# Design review: a minibinder against a putative adhesin from Enterobacteriaceae

Target sequence: MQTVDITLVAGPADASQSVLKNNRSSLKGDFTDSAELHLVLHDISGNPIKVSEGMEFVQSGTNVPYMKISAIDYSQNINGDYKATITGGGEGIATLIPVLNGVHQAGLSTTIQFTRAEDKIMSGTVSVNGTDLPTTTFPSQGVHRGVLSVE

Starting binder: STLSIMQLLRLHQKGELNEEQEKAARIIIDVYSENGGKLEEKDVERIRELMKENGVDPDLFDILLAQ

All structures and binding effects described here were inferred by computation, and none was observed experimentally.

## The helices facing target Phe31 and Tyr66

Trial 1 was L9Q — predicted call: far worse. Leu9, in the binder's first helix, had rested against target Phe31, Tyr66 and Gly89, and with glutamine there the binder had no reliable placement. A polar amide was probably a poor occupant for this largely nonpolar patch. The starting binder remained the working design.

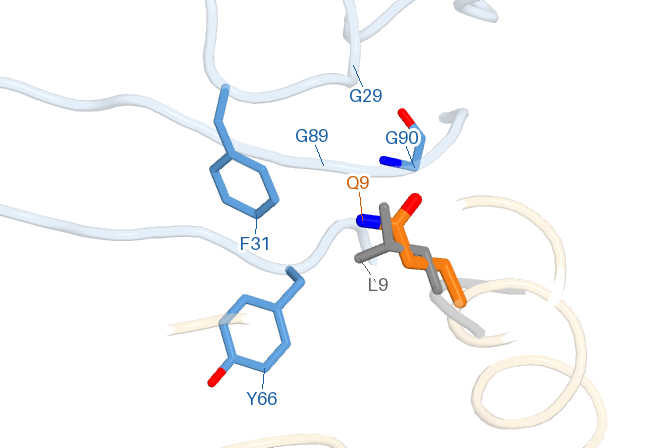
L9Q overlaid on the earlier pose near target Phe31, Tyr66 and Gly89, with the old side chain gray, the new one orange and target residues blue. Here and below, any dashes link polar atoms that lie close in one sampled model; only those that persist from model to model count as bonds in the text.

Provided H12G and I29F were both present, as in trial 2, the binder's hold was predicted to tighten. His12 had leaned on target Tyr66, which glycine only grazed. In the second helix, Phe29 met target Phe31 and Tyr66 as isoleucine had, but offered an aromatic ring. The binder shifted, its Arg10 gaining a hydrogen bond to the target's Ala117 backbone and its Asp30 losing one to Tyr66. Less bulk at 12 or better ring packing at 29 could have helped. Both replacements entered the working design.

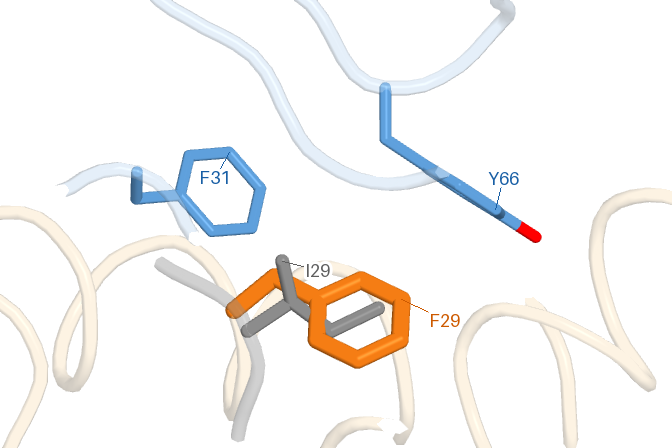
I29F beside target Phe31 and Tyr66.

From what the model said, trial 3's T2Q, M6F, D30V and L65E likely diminished binding greatly. No dependable complex emerged. Binder Met6 had lain against target Asp30, Ala117 and Asp119, a polar setting for a rigid phenyl ring, while valine removed the binder's negative charge near target Lys68. Binder Thr2 and Leu65 had made no lasting contact. Blame could not be assigned, and the set was dropped.

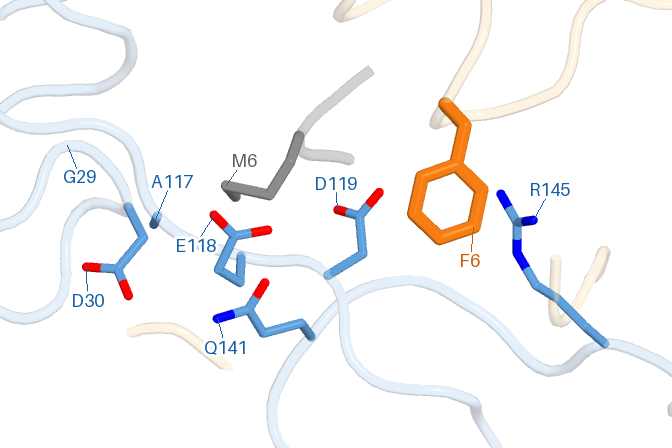
M6F overlaid on the earlier pose near target Asp30, Ala117 and Asp119.

Trial 4 was L9I — predicted call: better. Isoleucine kept leucine's contacts with target Phe31 and Gly89 but gave up Tyr66, and as the binder moved, its Ser4 lost a hydrogen bond to target Asp119. These losses did not explain the gain, though the differently branched hydrocarbon may have fitted more snugly. Ile9 was carried forward.

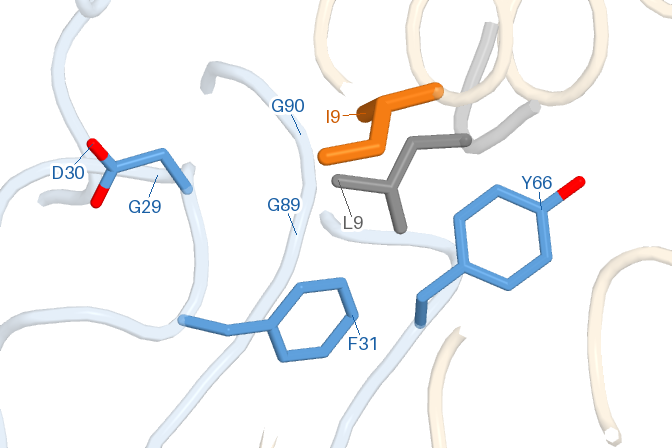
L9I among target Phe31, Tyr66 and Gly89.

With F29M and Y32R together in trial 5, the binder's hold was expected to loosen. Met29 still reached target Phe31 and Tyr66. Arg32 stayed against Phe31, as tyrosine had, and added a hydrogen bond to the target's Asp30 backbone. The shifted binder gained contacts elsewhere too, so the cost may have lain in exchanging aromatic rings for flexible chains. The working design kept Phe29 and Tyr32.

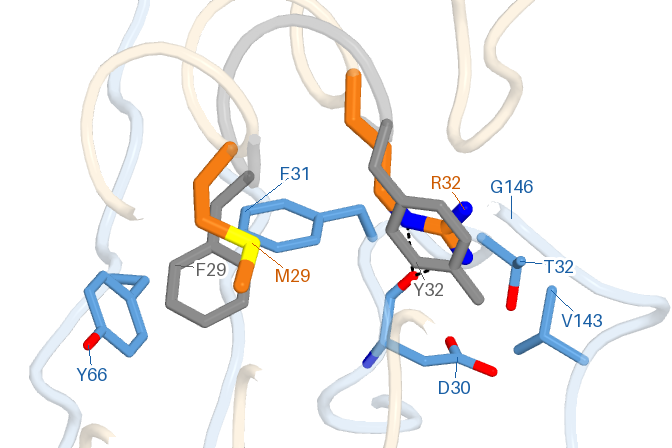
F29M and Y32R near target Asp30, Phe31 and Tyr66.

## Target backbone groups, Lys68 and the binder's loop

According to the model, Q13I and D30Q in trial 6 likely weakened binding severely. Binder Gln13 had hydrogen-bonded to the backbone of target Asn63 and Glu91, which an isoleucine side chain cannot do. Binder Asp30 had formed a salt bridge with target Lys68, requiring a charge that glutamine lacks. Either loss could explain why no credible pose was found, and neither replacement was kept.

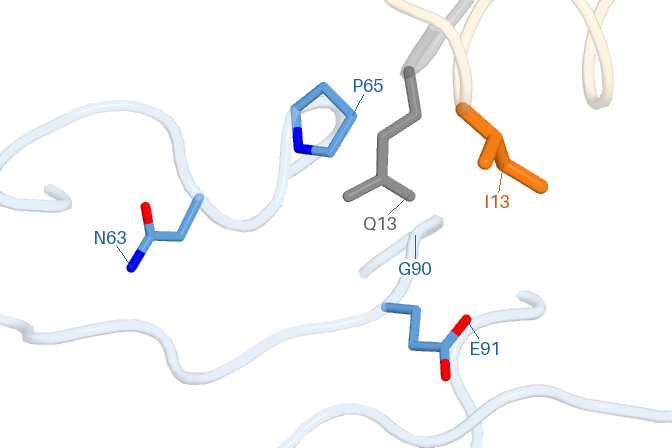
Q13I overlaid on the earlier pose near target Asn63, Pro65 and Glu91.

Trial 7 was M6N — predicted call: better. Methionine had by then been resting only on target Asp30. In an adjusted pose, asparagine settled against target Ala117 and Glu118 and hydrogen-bonded to the Glu118 backbone, while binder Ser4 reached target Gln141. A compact amide seemed to suit this polar loop better than a long nonpolar chain. Asn6 joined the working design.

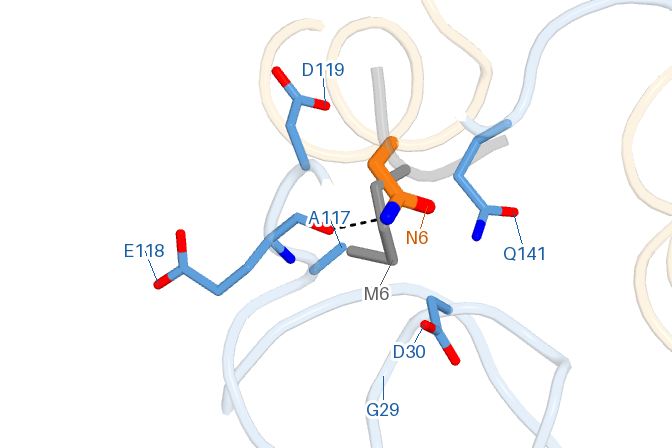
M6N near target Asp30, Ala117 and Glu118.

Provided trial 8's K38P was present, the binder's grip was predicted to slacken. Neither lysine nor proline at this loop position touched the target consistently, yet the binder moved and its Ser4 left target Gln141. Proline's restricted backbone may have reshaped the loop, though the contacts offered little explanation. Lys38 stayed.

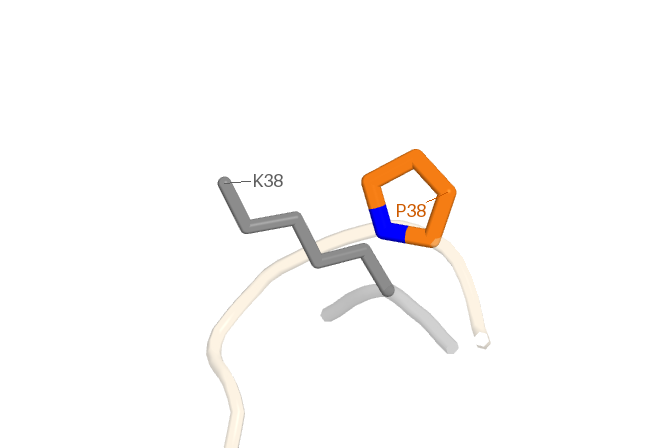
K38P with the old binder overlaid on the new pose and no target residue close enough to draw.

From what the model said, L11A, R26K, S33G and E34D in trial 9 likely enhanced binding. Binder position 11 stayed clear of the target. Lys26 remained against target Tyr66 but lacked arginine's hydrogen bond to the Pro65 backbone. Gly33 only brushed target Phe31, where serine had rested, and binder Gly37 gained a backbone-to-backbone hydrogen bond with that residue. Asp34 formed a salt bridge with target Lys68, which glutamate had scarcely reached. Closer approach and charge pairing were plausible causes, but no replacement was isolated. All four were carried forward.

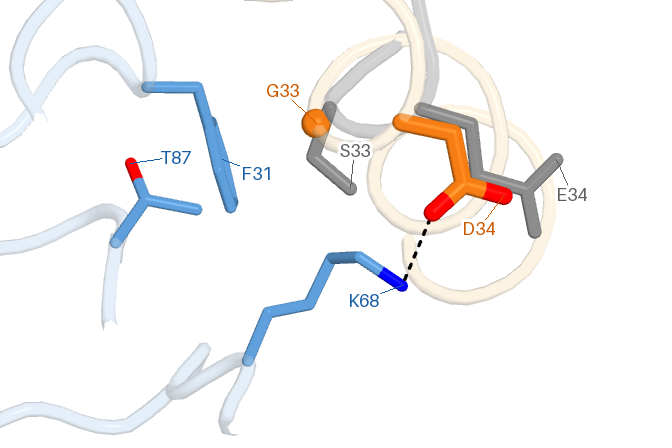
S33G and E34D near target Phe31, Lys68 and Thr87.

Trial 10 paired N6M with M51Q — predicted call: worse. Methionine lay against target Gly29, Asp30 and Ala117 without asparagine's bond to the Glu118 backbone, and binder position 51, in the third helix, made no steady contact either way. The binder's N-terminal end found new contacts, but its Ile9 and Arg10 lost their links to target Ala117. The result agreed with trial 7, and the pair was discarded.

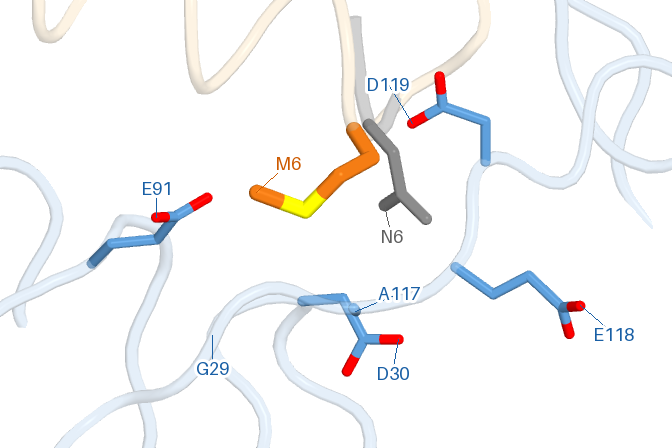
N6M near target Gly29, Asp30, Ala117 and Glu118, with the old binder overlaid on the new pose.

## Around target Pro65, Phe31 and Ala117

With G12W and G37D in place for trial 11, the binder's hold was expected to loosen sharply. Tryptophan covered target Pro65 and Tyr66, where glycine had hardly made contact. Asp37 exchanged glycine's backbone bond to target Phe31 for a salt bridge with target Lys120. Meanwhile binder Asn6 lost its packing on target Ala117 and Glu118, and binder Ile9 left target Asp30, suggesting that the new contacts had displaced the first helix. Both glycines were retained.

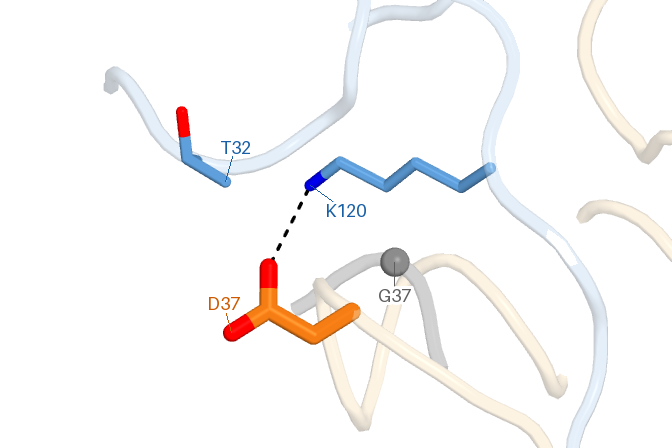
G37D near target Thr32 and Lys120, with the old binder overlaid on the new pose.

The model indicated that Q13R and G33N, in trial 12, likely reduced binding drastically. The binder could not be placed with confidence. Arginine put a longer, charged chain where Gln13 had bonded to the target's backbone, near the like-charged target Arg116. Asparagine added bulk where Gly33 had skimmed target Phe31, Lys68 and Thr87. Either might have obstructed docking, and the working design was unchanged.

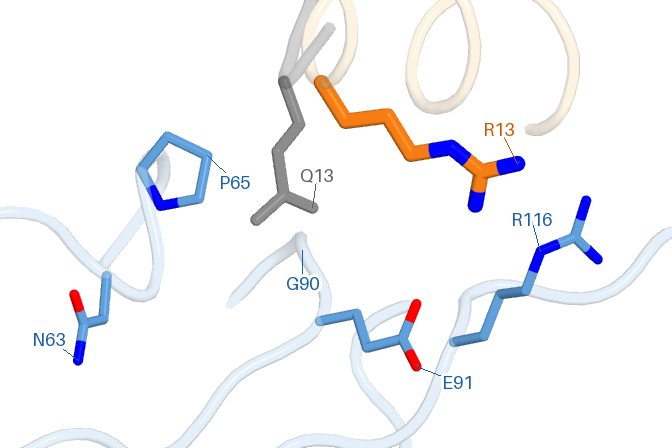
Q13R overlaid on the earlier pose near target Asn63, Glu91 and Arg116.

Trial 13 combined Q13N and G37H — predicted call: far worse. Asn13 kept glutamine's contacts with target Pro65 and Gly90 and its bond to the Glu91 backbone, but missed Asn63, perhaps being too short. His37 still hydrogen-bonded to the target's Phe31 backbone and now pressed on Phe31 and Thr32, and the pose moved. Lost reach and a crowded loop were both possible causes. Neither replacement was adopted.

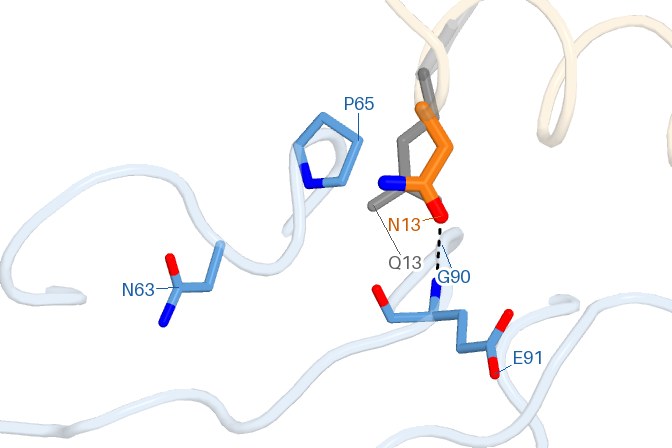
Q13N beside target Asn63, Pro65, Gly90 and Glu91.

Provided N6S and D34Y were present, as in trial 14, the binder's hold was predicted to weaken greatly. Serine preserved the hydrogen bond to the target's Glu118 backbone but lay against Asp119 instead of Ala117 and Glu118. Tyr34 lost aspartate's salt bridge to target Lys68 and found no steady partner, while binder Ile9 slipped off target Ala117. Keeping the backbone bond apparently could not offset these losses, and the pair was set aside.

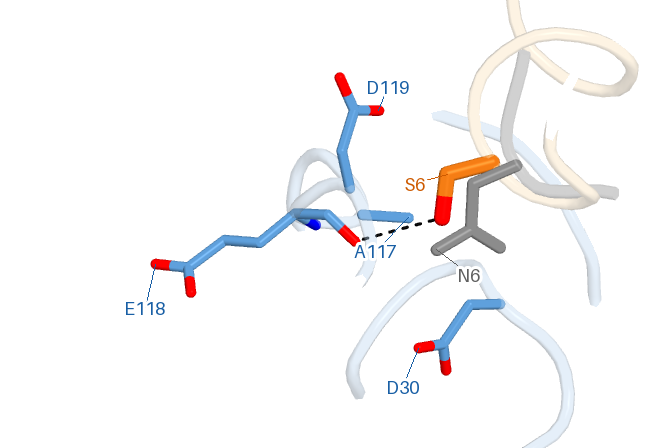
N6S near target Ala117, Glu118 and Asp119.

From what the model said, I9Y in trial 15 likely diminished binding greatly. Binder Ile9 had nestled among target Asp30, Phe31, Gly89 and Ala117, whereas tyrosine left no trustworthy pose. Taken with the glutamine result, this suggested a site with little tolerance for polar groups or a large ring. Ile9 stayed.

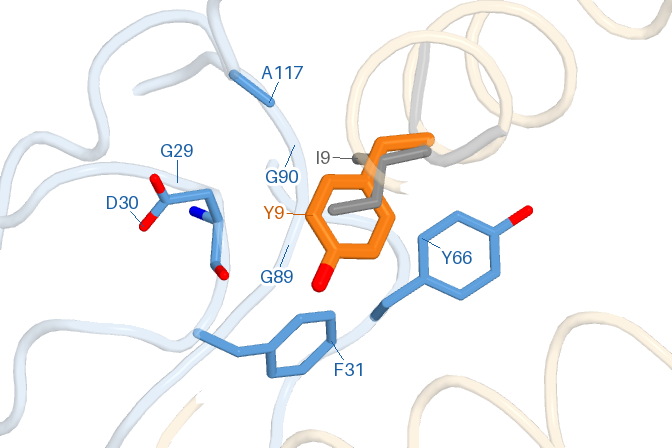
I9Y overlaid on the earlier pose near target Asp30, Phe31, Gly89 and Ala117.

Trial 16 brought N6A, Q13I, E22Q and G36T — predicted call: far worse. Ala6 and Ile13 could not supply the side-chain hydrogen bonds to the target's backbone that asparagine and glutamine had. Gln22 neutralized a binder glutamate bonded to target Tyr66, and Thr36 enlarged a loop glycine lying just off target Phe31 and Thr32. With no reliable pose, their effects could not be separated, and none was kept.

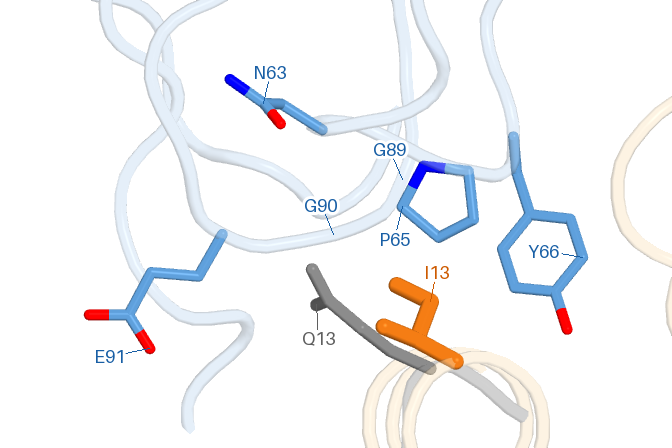
Q13I overlaid on the earlier pose near target Asn63, Pro65, Tyr66 and Glu91.

With trial 17's G12M present, the binder's grip was expected to slacken severely. Methionine lay against target Tyr66, which glycine had only grazed, but the binder shifted. Its Asn6 lost packing on target Ala117 and Glu118, and its Ile9 left target Asp30. These losses matched those in trial 11, now from a single replacement, suggesting that bulk at position 12 levered the helix out of place. Gly12 remained.

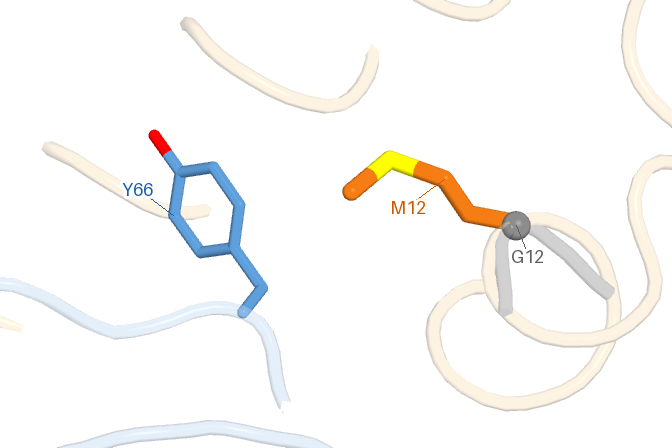
G12M beside target Tyr66, with the old binder overlaid on the new pose.

According to the model, Q13H, E22L, D34E and G36D in trial 18 likely impaired binding severely. No convincing complex formed. Histidine replaced the flexible amide that had linked the backbone of target Asn63 and Glu91, and leucine could not hydrogen-bond to target Tyr66. Glutamate lengthened the acid paired with target Lys68, while Asp36 added charge and bulk near target Phe31. No single cause could be identified, and the set was dropped.

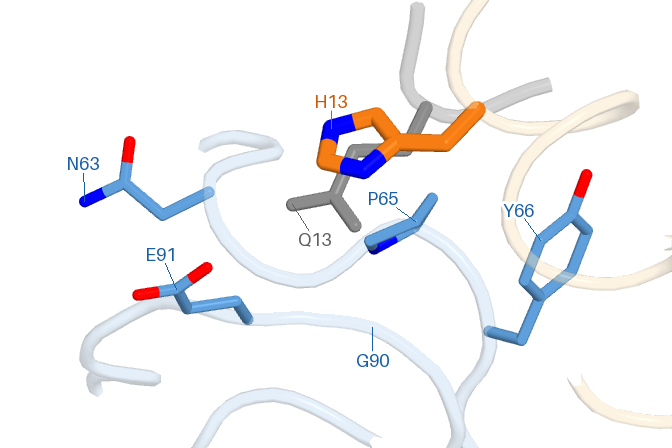
Q13H near target Asn63, Pro65, Tyr66 and Glu91.

## The interface as a whole

The best design was the one reached in trial 9, carrying M6N, L9I, L11A, H12G, R26K, I29F, S33G and E34D. It was predicted to bind far better than the starting binder, with a confidently modelled interface.

Final binder: STLSINQLIRAGQKGELNEEQEKAAKIIFDVYGDNGGKLEEKDVERIRELMKENGVDPDLFDILLAQ

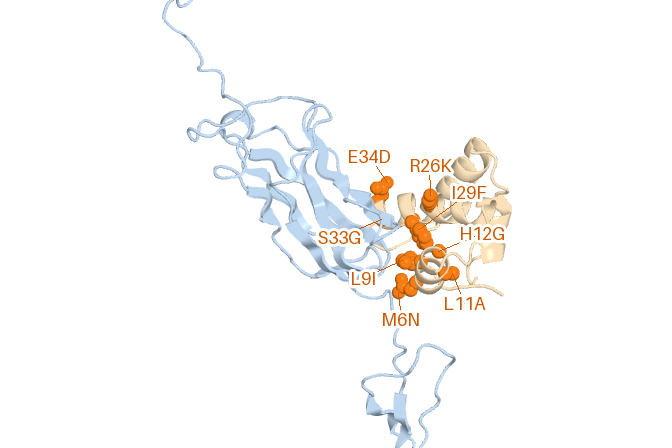
The final complex, with the target pale blue, the binder pale orange and side chains that differ from the start as orange spheres.

The predictions favored a nonpolar center on target Phe31 and Tyr66, with a medium-sized aliphatic residue at binder position 9, preferably isoleucine. Aromatic rings at 29 and 32 also appeared useful, although neither position was varied alone.

Around that center, they favored amides able to reach the target's backbone: binder Asn6 for Glu118, and Gln13 for Asn63 and Glu91. Every variant lacking Gln13 fared far worse, though each carried other replacements too. Binder aspartates at 30 and 34 paired with target Lys68. Binder Glu22 and Lys26 flanked target Tyr66, while Arg10 bonded to the target's Ala117 backbone and Asp119 despite the nearby positive charge of Arg116.

The predictions also favored leaving room, with glycine at binder position 12 and, less certainly, at 33, 36 and 37. They argued against glutamine or tyrosine at 9, methionine at 6, bulk at 12 and proline at 38. Added contacts were a poor guide when they came at the expense of the first helix's seat against target Ala117 and Glu118.